# Reading a minibinder's interface with an RNA recognition motif

Target, an RNA recognition motif (RRM): MVKIFVGGLRPDVSELDLVMYISLYAQVNTIKVVRDKVTKRCKGYAFLEMASQAEAEKAVSMLNGETFSGQVLNIKISEEPAPAPKPYVKASKPYENRRPRS

Starting minibinder, 88 residues: SRGRARRLFRRAAAGARTVEDKRAVLLAFGADYLVRAGRRDEARRLAAVLERMSERELDRFIERLSEADTRERMVRIFSHVVRYLASQ

The two are predicted to dock like this:
Amino acid sequence: MVKIFVGGLRPDVSELDLVMYISLYAQVNTIKVVRDKVTKRCKGYAFLEMASQAEAEKAVSMLNGETFSGQVLNIKISEEPAPAPKPYVKASKPYENRRPRS
Amino acid sequence: SRGRARRLFRRAAAGARTVEDKRAVLLAFGADYLVRAGRRDEARRLAAVLERMSERELDRFIERLSEADTRERMVRIFSHVVRYLASQ
Repeated sequence: MVKIFVGGLRPDVSELDLVMYISLYAQVNTIKVVRDKVTKRCKGYAFLEMASQAEAEKAVSMLNGETFSGQVLNIKISEEPAPAPKPYVKASKPYENRRPRS
Repeated sequence: SRGRARRLFRRAAAGARTVEDKRAVLLAFGADYLVRAGRRDEARRLAAVLERMSERELDRFIERLSEADTRERMVRIFSHVVRYLASQ
């Protein structure tokens, strides 16, 4: 399994719609849309587990920079099973030691 | 060839006005295509999955399937929907 970060999501994103859209191009195993606990609105990103490295690369190559529900997707492969970095912290240290994980 | 599965699906879906008709079209195409792809377990679960979907979700499902230009892409969408809702 290979995790990817999917940013550029509207607050009202549907997990089902997102998985169907990505499924046009790549095989997804699981999806986790990050939501505010109280409002249940999406914080702008999701994490997906892809079936393989090849499927993760296909998702990035086919969908990164494409428009989904009126917003541009930002898709990156996660180096570890942890949240992806912020959009632009630019030149800052890697996040590996600070991300929530086992 | 490319587009034939999409054209057949779009034609059937165009006549589906009620929730029941939308489920029936989705079940007919989804069960057939999943079985052809060797995904019999997913095909068996599809009817129950469709019963759990709201009309808005069924409309979106139809719309996404109508964008798929090959049967393989349609199968992938059906399979992922079945697996996603089974995991909920």

The site centres on a target helix offering hydrophobic L16, V19, M20, Y21 and L24 alongside acidic E15 and D17 and polar S23. It continues through the A26 to V28 loop to I31 on a strand. The binder faces it with helix 4 (E57, R60, F61, R64, E67) and helix 5 (R73, R76, I77, H80, V81, R83, Y84).

All structures and binding effects here are computational predictions, not measurements. Every replacement is in the binder, and each variant is compared with the baseline, meaning the best design so far.

## 1. R83K

With R83K the modelled interaction gets stronger, and this variant becomes the baseline. Arginine hydrogen-bonds to the backbone of target V28, whereas lysine only grazes Q27 in the same loop. That bond appears dispensable, but the contacts don't explain the gain.

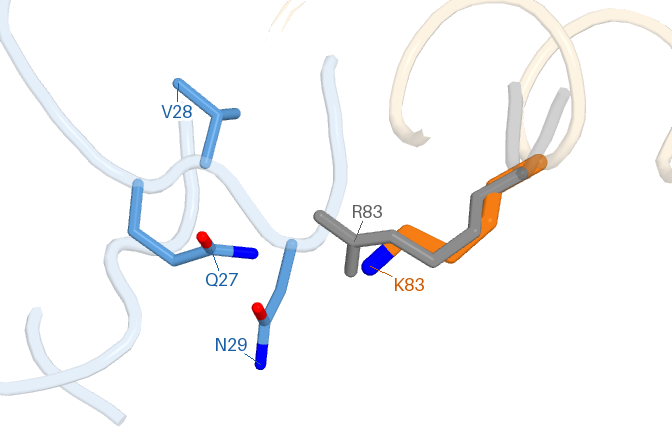
R83K beside target Q27, V28 and N29, with the old side chain gray, the new one orange and target residues blue. Throughout, dashed lines are the polar contacts of just the one model drawn; a bond that most other predictions lack is treated as absent in the text.

## 2. R60I

R60I leaves predicted binding about level, so the baseline keeps arginine. Isoleucine still lies against target D17 and M20 but cannot form the salt bridge to D17. The loss may be tolerable because binder R64 pairs with the same aspartate.

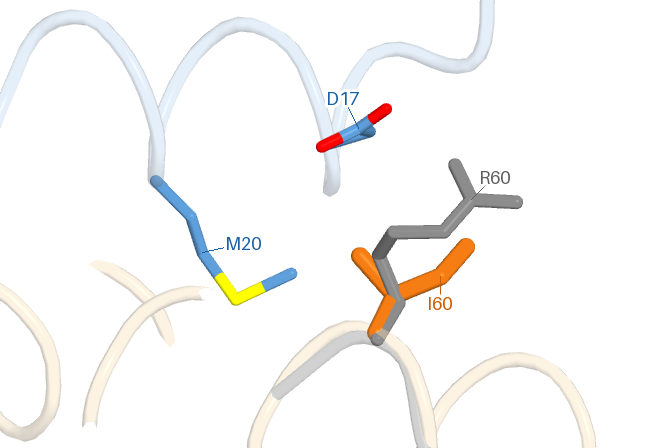
R60I with target D17 and M20.

## 3. R76S

The R76S variant is expected to be a much weaker binder and is dropped. Arginine donates hydrogen bonds to the backbone of target S23 and L24, near the helix end where carbonyls tend to be exposed. Serine, probably too short to reach them, just brushes target S23 and Q27.

Nearby, binder H80 loses its packing against target S23. Binder R73 gains a bond to the target's Y25 backbone but approaches the like charge of target K58.

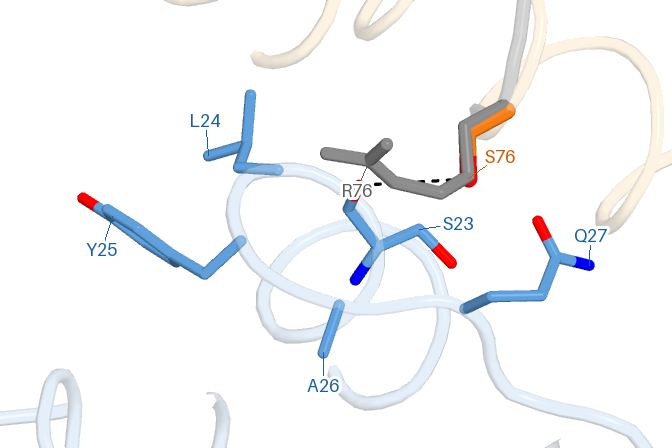
R76S along target residues S23 to Q27.

## 4. E57L

E57L makes the modelled interaction far weaker, and glutamate stays. E57 rests against target L16, so leucine might seem a natural partner, yet the variant cannot be placed reliably on the target. The original contact doesn't explain so large an effect.

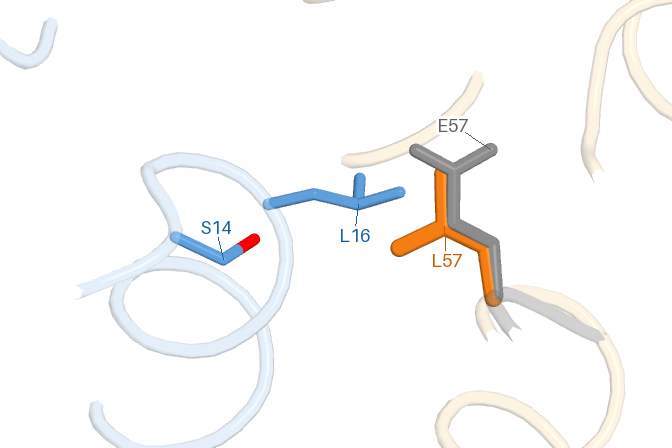
E57L laid onto the earlier design's pose, near target S14 and L16.

## 5. I77V

I77V is expected to give a much stronger binder, and it joins R83K in the baseline. Both side chains touch target M20, S23 and L24, in the middle of the site. Valine keeps the branched, hydrophobic character with one carbon fewer. It may let the helices settle together more easily, though the unchanged partners cannot confirm that.

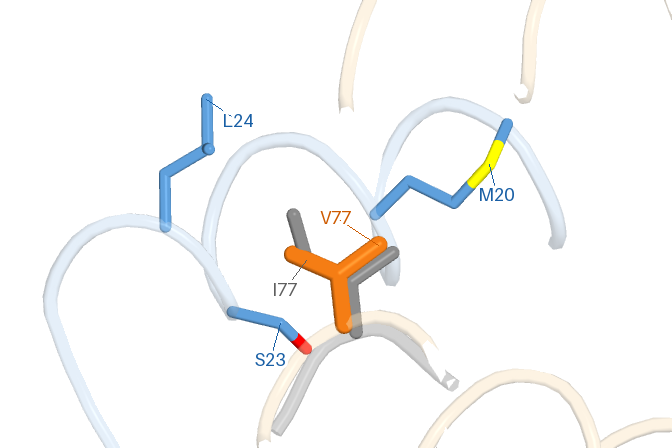
I77V facing target M20, S23 and L24.

## 6. F61Y

The modelled interaction weakens with F61Y, so phenylalanine is retained. Either ring sits against target M20. One possible reason is that tyrosine's hydroxyl is costly to accommodate beside a nonpolar methionine, with no hydrogen bond to the target in return.

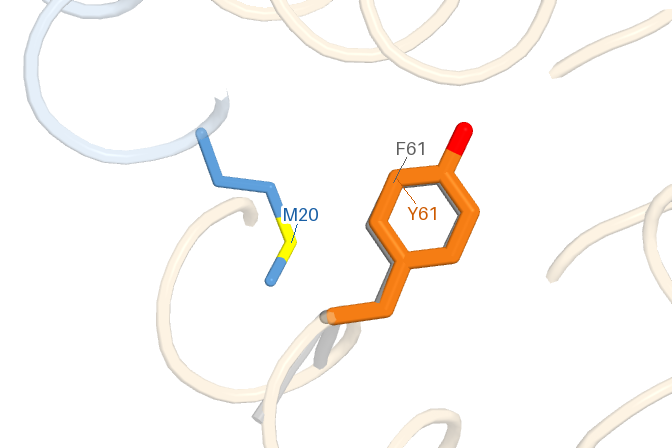
F61Y next to target M20.

## 7. R76V

R76V yields a far weaker predicted binder and is set aside. Valine preserves packing with target S23 and Q27 but cannot make arginine's bonds to the S23 and L24 backbone. Binder V77 also loses its packing against target L24, while binder R73 picks up the S23 backbone and comes close to target K58. Packing alone seems insufficient at position 76.

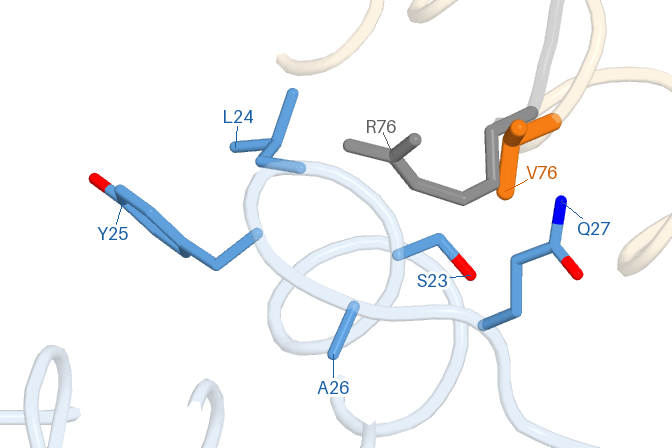
R76V with the target stretch from S23 to Q27.

## 8. Y84K

After Y84K the modelled interaction is much weaker, and the baseline stands. Tyrosine covers target E15, L16 and I31, spanning helix and strand. The lysine variant has no dependable bound arrangement to inspect. A flexible, charged chain is plausibly a poor substitute for that broad ring, even with a glutamate nearby.

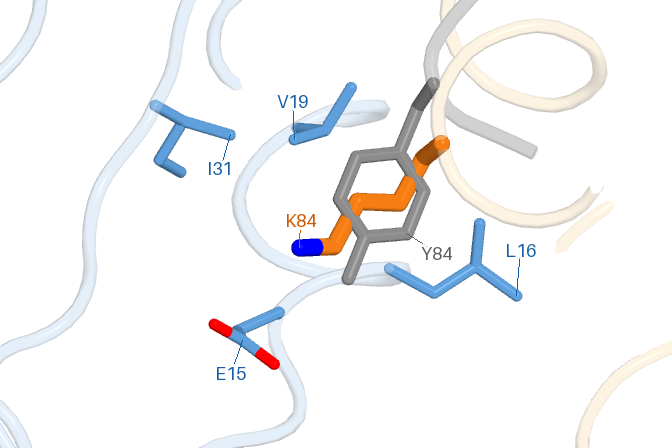
Y84K with target E15, L16, V19 and I31.

## 9. R64E

R64E sharply weakens predicted binding and is not kept. Arginine forms a salt bridge with target D17 and lies along M20 and Y21. Glutamate retains only the M20 contact, the binder shifts, and its R73 stops packing against target Y25. Swapping attraction to D17 for repulsion is a likely cause, compounded by lost packing.

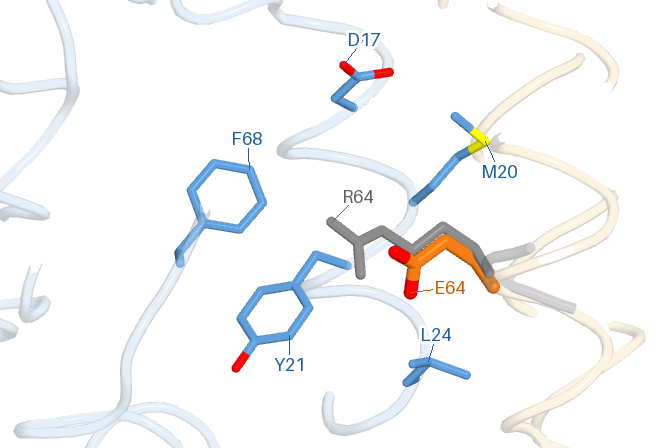
R64E among target D17, M20, Y21, L24 and F68.

## 10. R73W

A much weaker binder is expected from R73W, so arginine remains. R73 hydrogen-bonds to the backbone of target L24 and nestles against L24 and Y25. Despite its size, tryptophan hardly reaches L24. Its rigid ring presumably cannot follow arginine's path to the helix end.

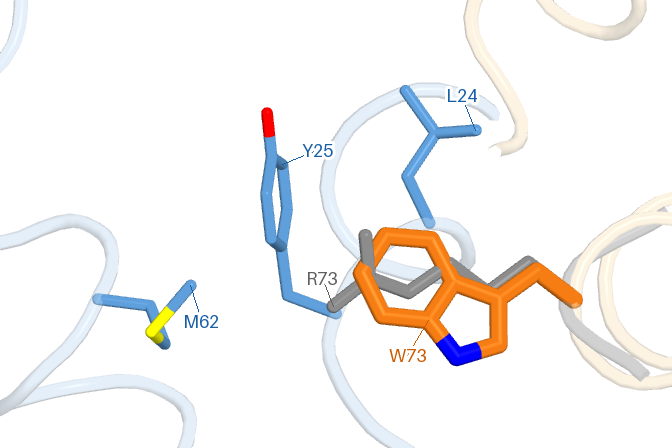
R73W near target L24, Y25 and M62.

## 11. L85R

L85R weakens the modelled interaction and is discarded. At this position near the end of binder helix 5, leucine and arginine both make only glancing contact with target L16. The contacts offer no clear explanation.

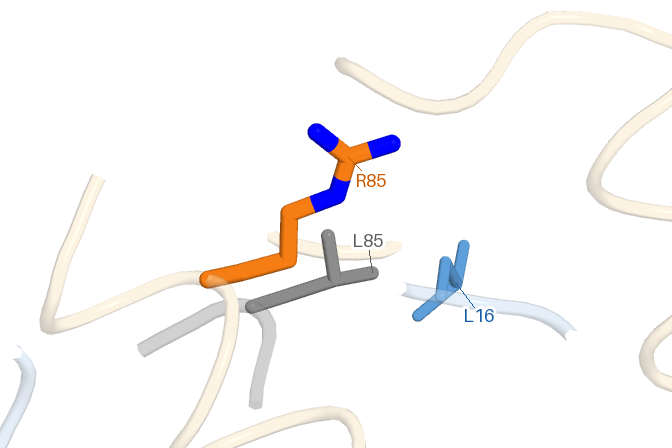
L85R beside target L16.

## 12. H80N

The H80N variant is expected to be a stronger binder and becomes the baseline, carrying R83K and I77V along. Histidine hydrogen-bonds to target S23 and the V28 backbone while leaning on S23, Q27 and V28. Asparagine keeps the S23 interactions, gives up V28 and forms a hydrogen bond to Q27. The smaller amide may fit this junction of helix and loop more comfortably.

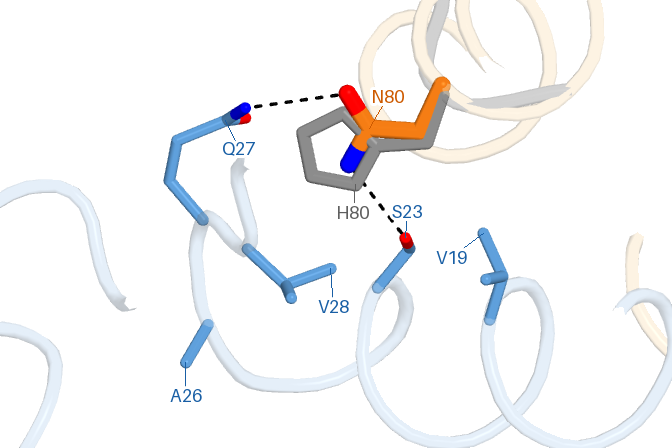
H80N with target V19, S23, A26, Q27 and V28.

## 13. N80V

With N80V the modelled interaction is essentially unchanged, and asparagine stays. Valine loses the hydrogen bonds to target S23 and Q27 but sits against V19 and S23. Binder R76 also loses its packing with target A26. Added hydrophobic contact may offset the missing bonds, suggesting that compact residues of either kind can serve here.

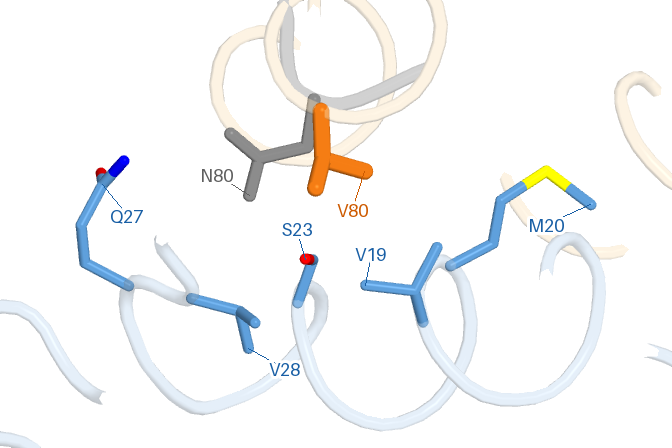
N80V among target V19, M20, S23, Q27 and V28.

## 14. L85V

L85V makes little difference to predicted binding and is not adopted. Valine skims target L16 just as leucine does. Taken with L85R, this hints that the position accepts a smaller nonpolar residue more readily than a long, charged one.

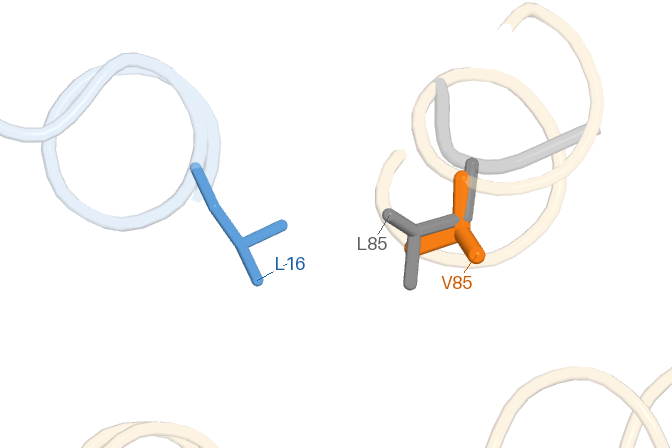
L85V next to target L16.

## 15. R76E

The modelled interaction gets far weaker with R76E, so the baseline holds. Glutamate keeps only the packing against target Q27, and binder N80 loses its hydrogen bond to that residue. A carboxylate cannot donate to backbone carbonyls. Serine, valine and glutamate all forfeit position 76's bonds to target S23 and L24, which points to those bonds as the shared problem.

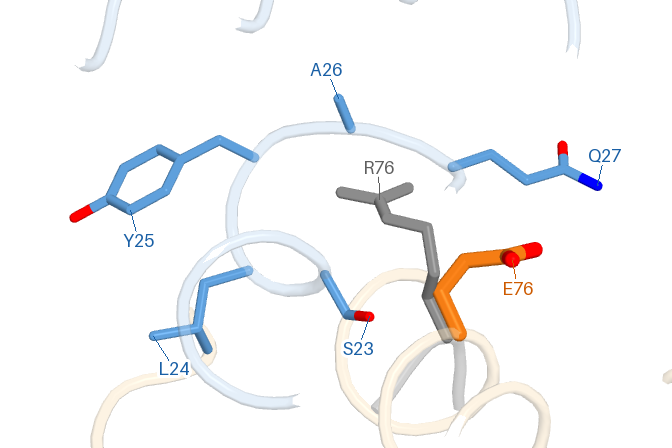
R76E alongside target S23 through Q27.

## 16. R73F

R73F is expected to produce a far weaker binder and is rejected. Phenylalanine loses the backbone bond to target L24 and the packing with Y25, leaving faint contact with L24. Binder R76 also ends up near the positive charge of target K58. As with tryptophan, aromatic bulk apparently cannot replace a flexible hydrogen-bond donor.

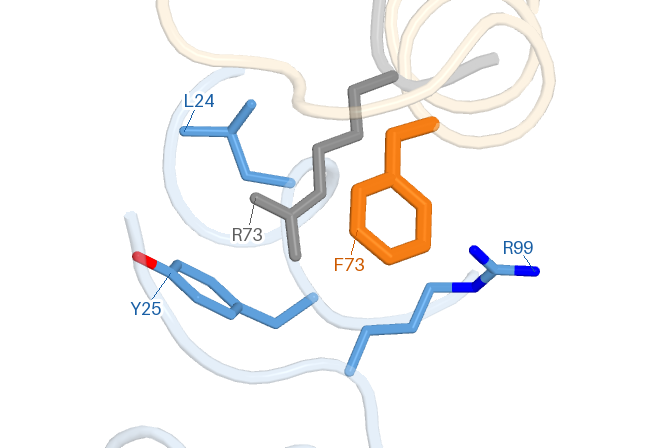
R73F near target L24, Y25 and R99.

## The resulting design

The best design overall is R83K+I77V+H80N, expected to be a much stronger binder than the start.

Final sequence: SRGRARRLFRRAAAGARTVEDKRAVLLAFGADYLVRAGRRDEARRLAAVLERMSERELDRFIERLSEADTRERMVRVFSNVVKYLASQ

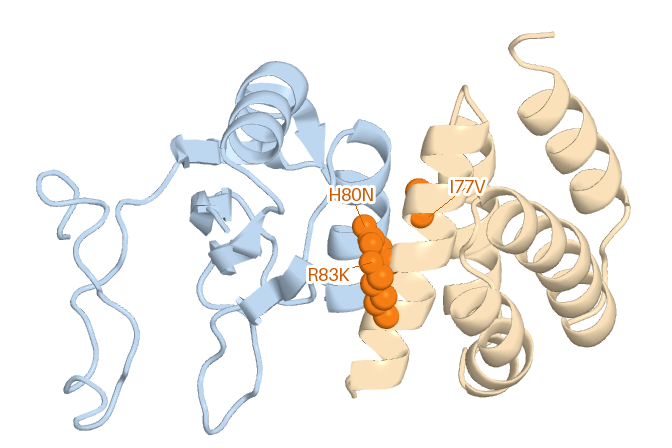
The final complex, with the target pale blue, the binder pale orange and the side chains changed by I77V, H80N and R83K as orange spheres.

## What this target wants from a binder

The predictions favor arginine at binder positions 73 and 76, where long donors reach the backbone at the end of the target helix. They also favor arginine at 64, opposite target D17, whereas the salt bridge from binder R60 looks optional.

Over the target's hydrophobic patch, the modelled interface prefers valine to isoleucine at binder position 77 and phenylalanine to tyrosine at 61, with binder Y84 covering target L16 and I31. Position 80 does well with compact asparagine or valine, and lysine is preferred to arginine at 83.

The predictions argue against short or acidic residues at 76, aromatic rings at 73, charge reversal at 64 and lysine at 84. Leucine at 57 and, less severely, arginine at 85 are also disfavored, for reasons the contacts leave open.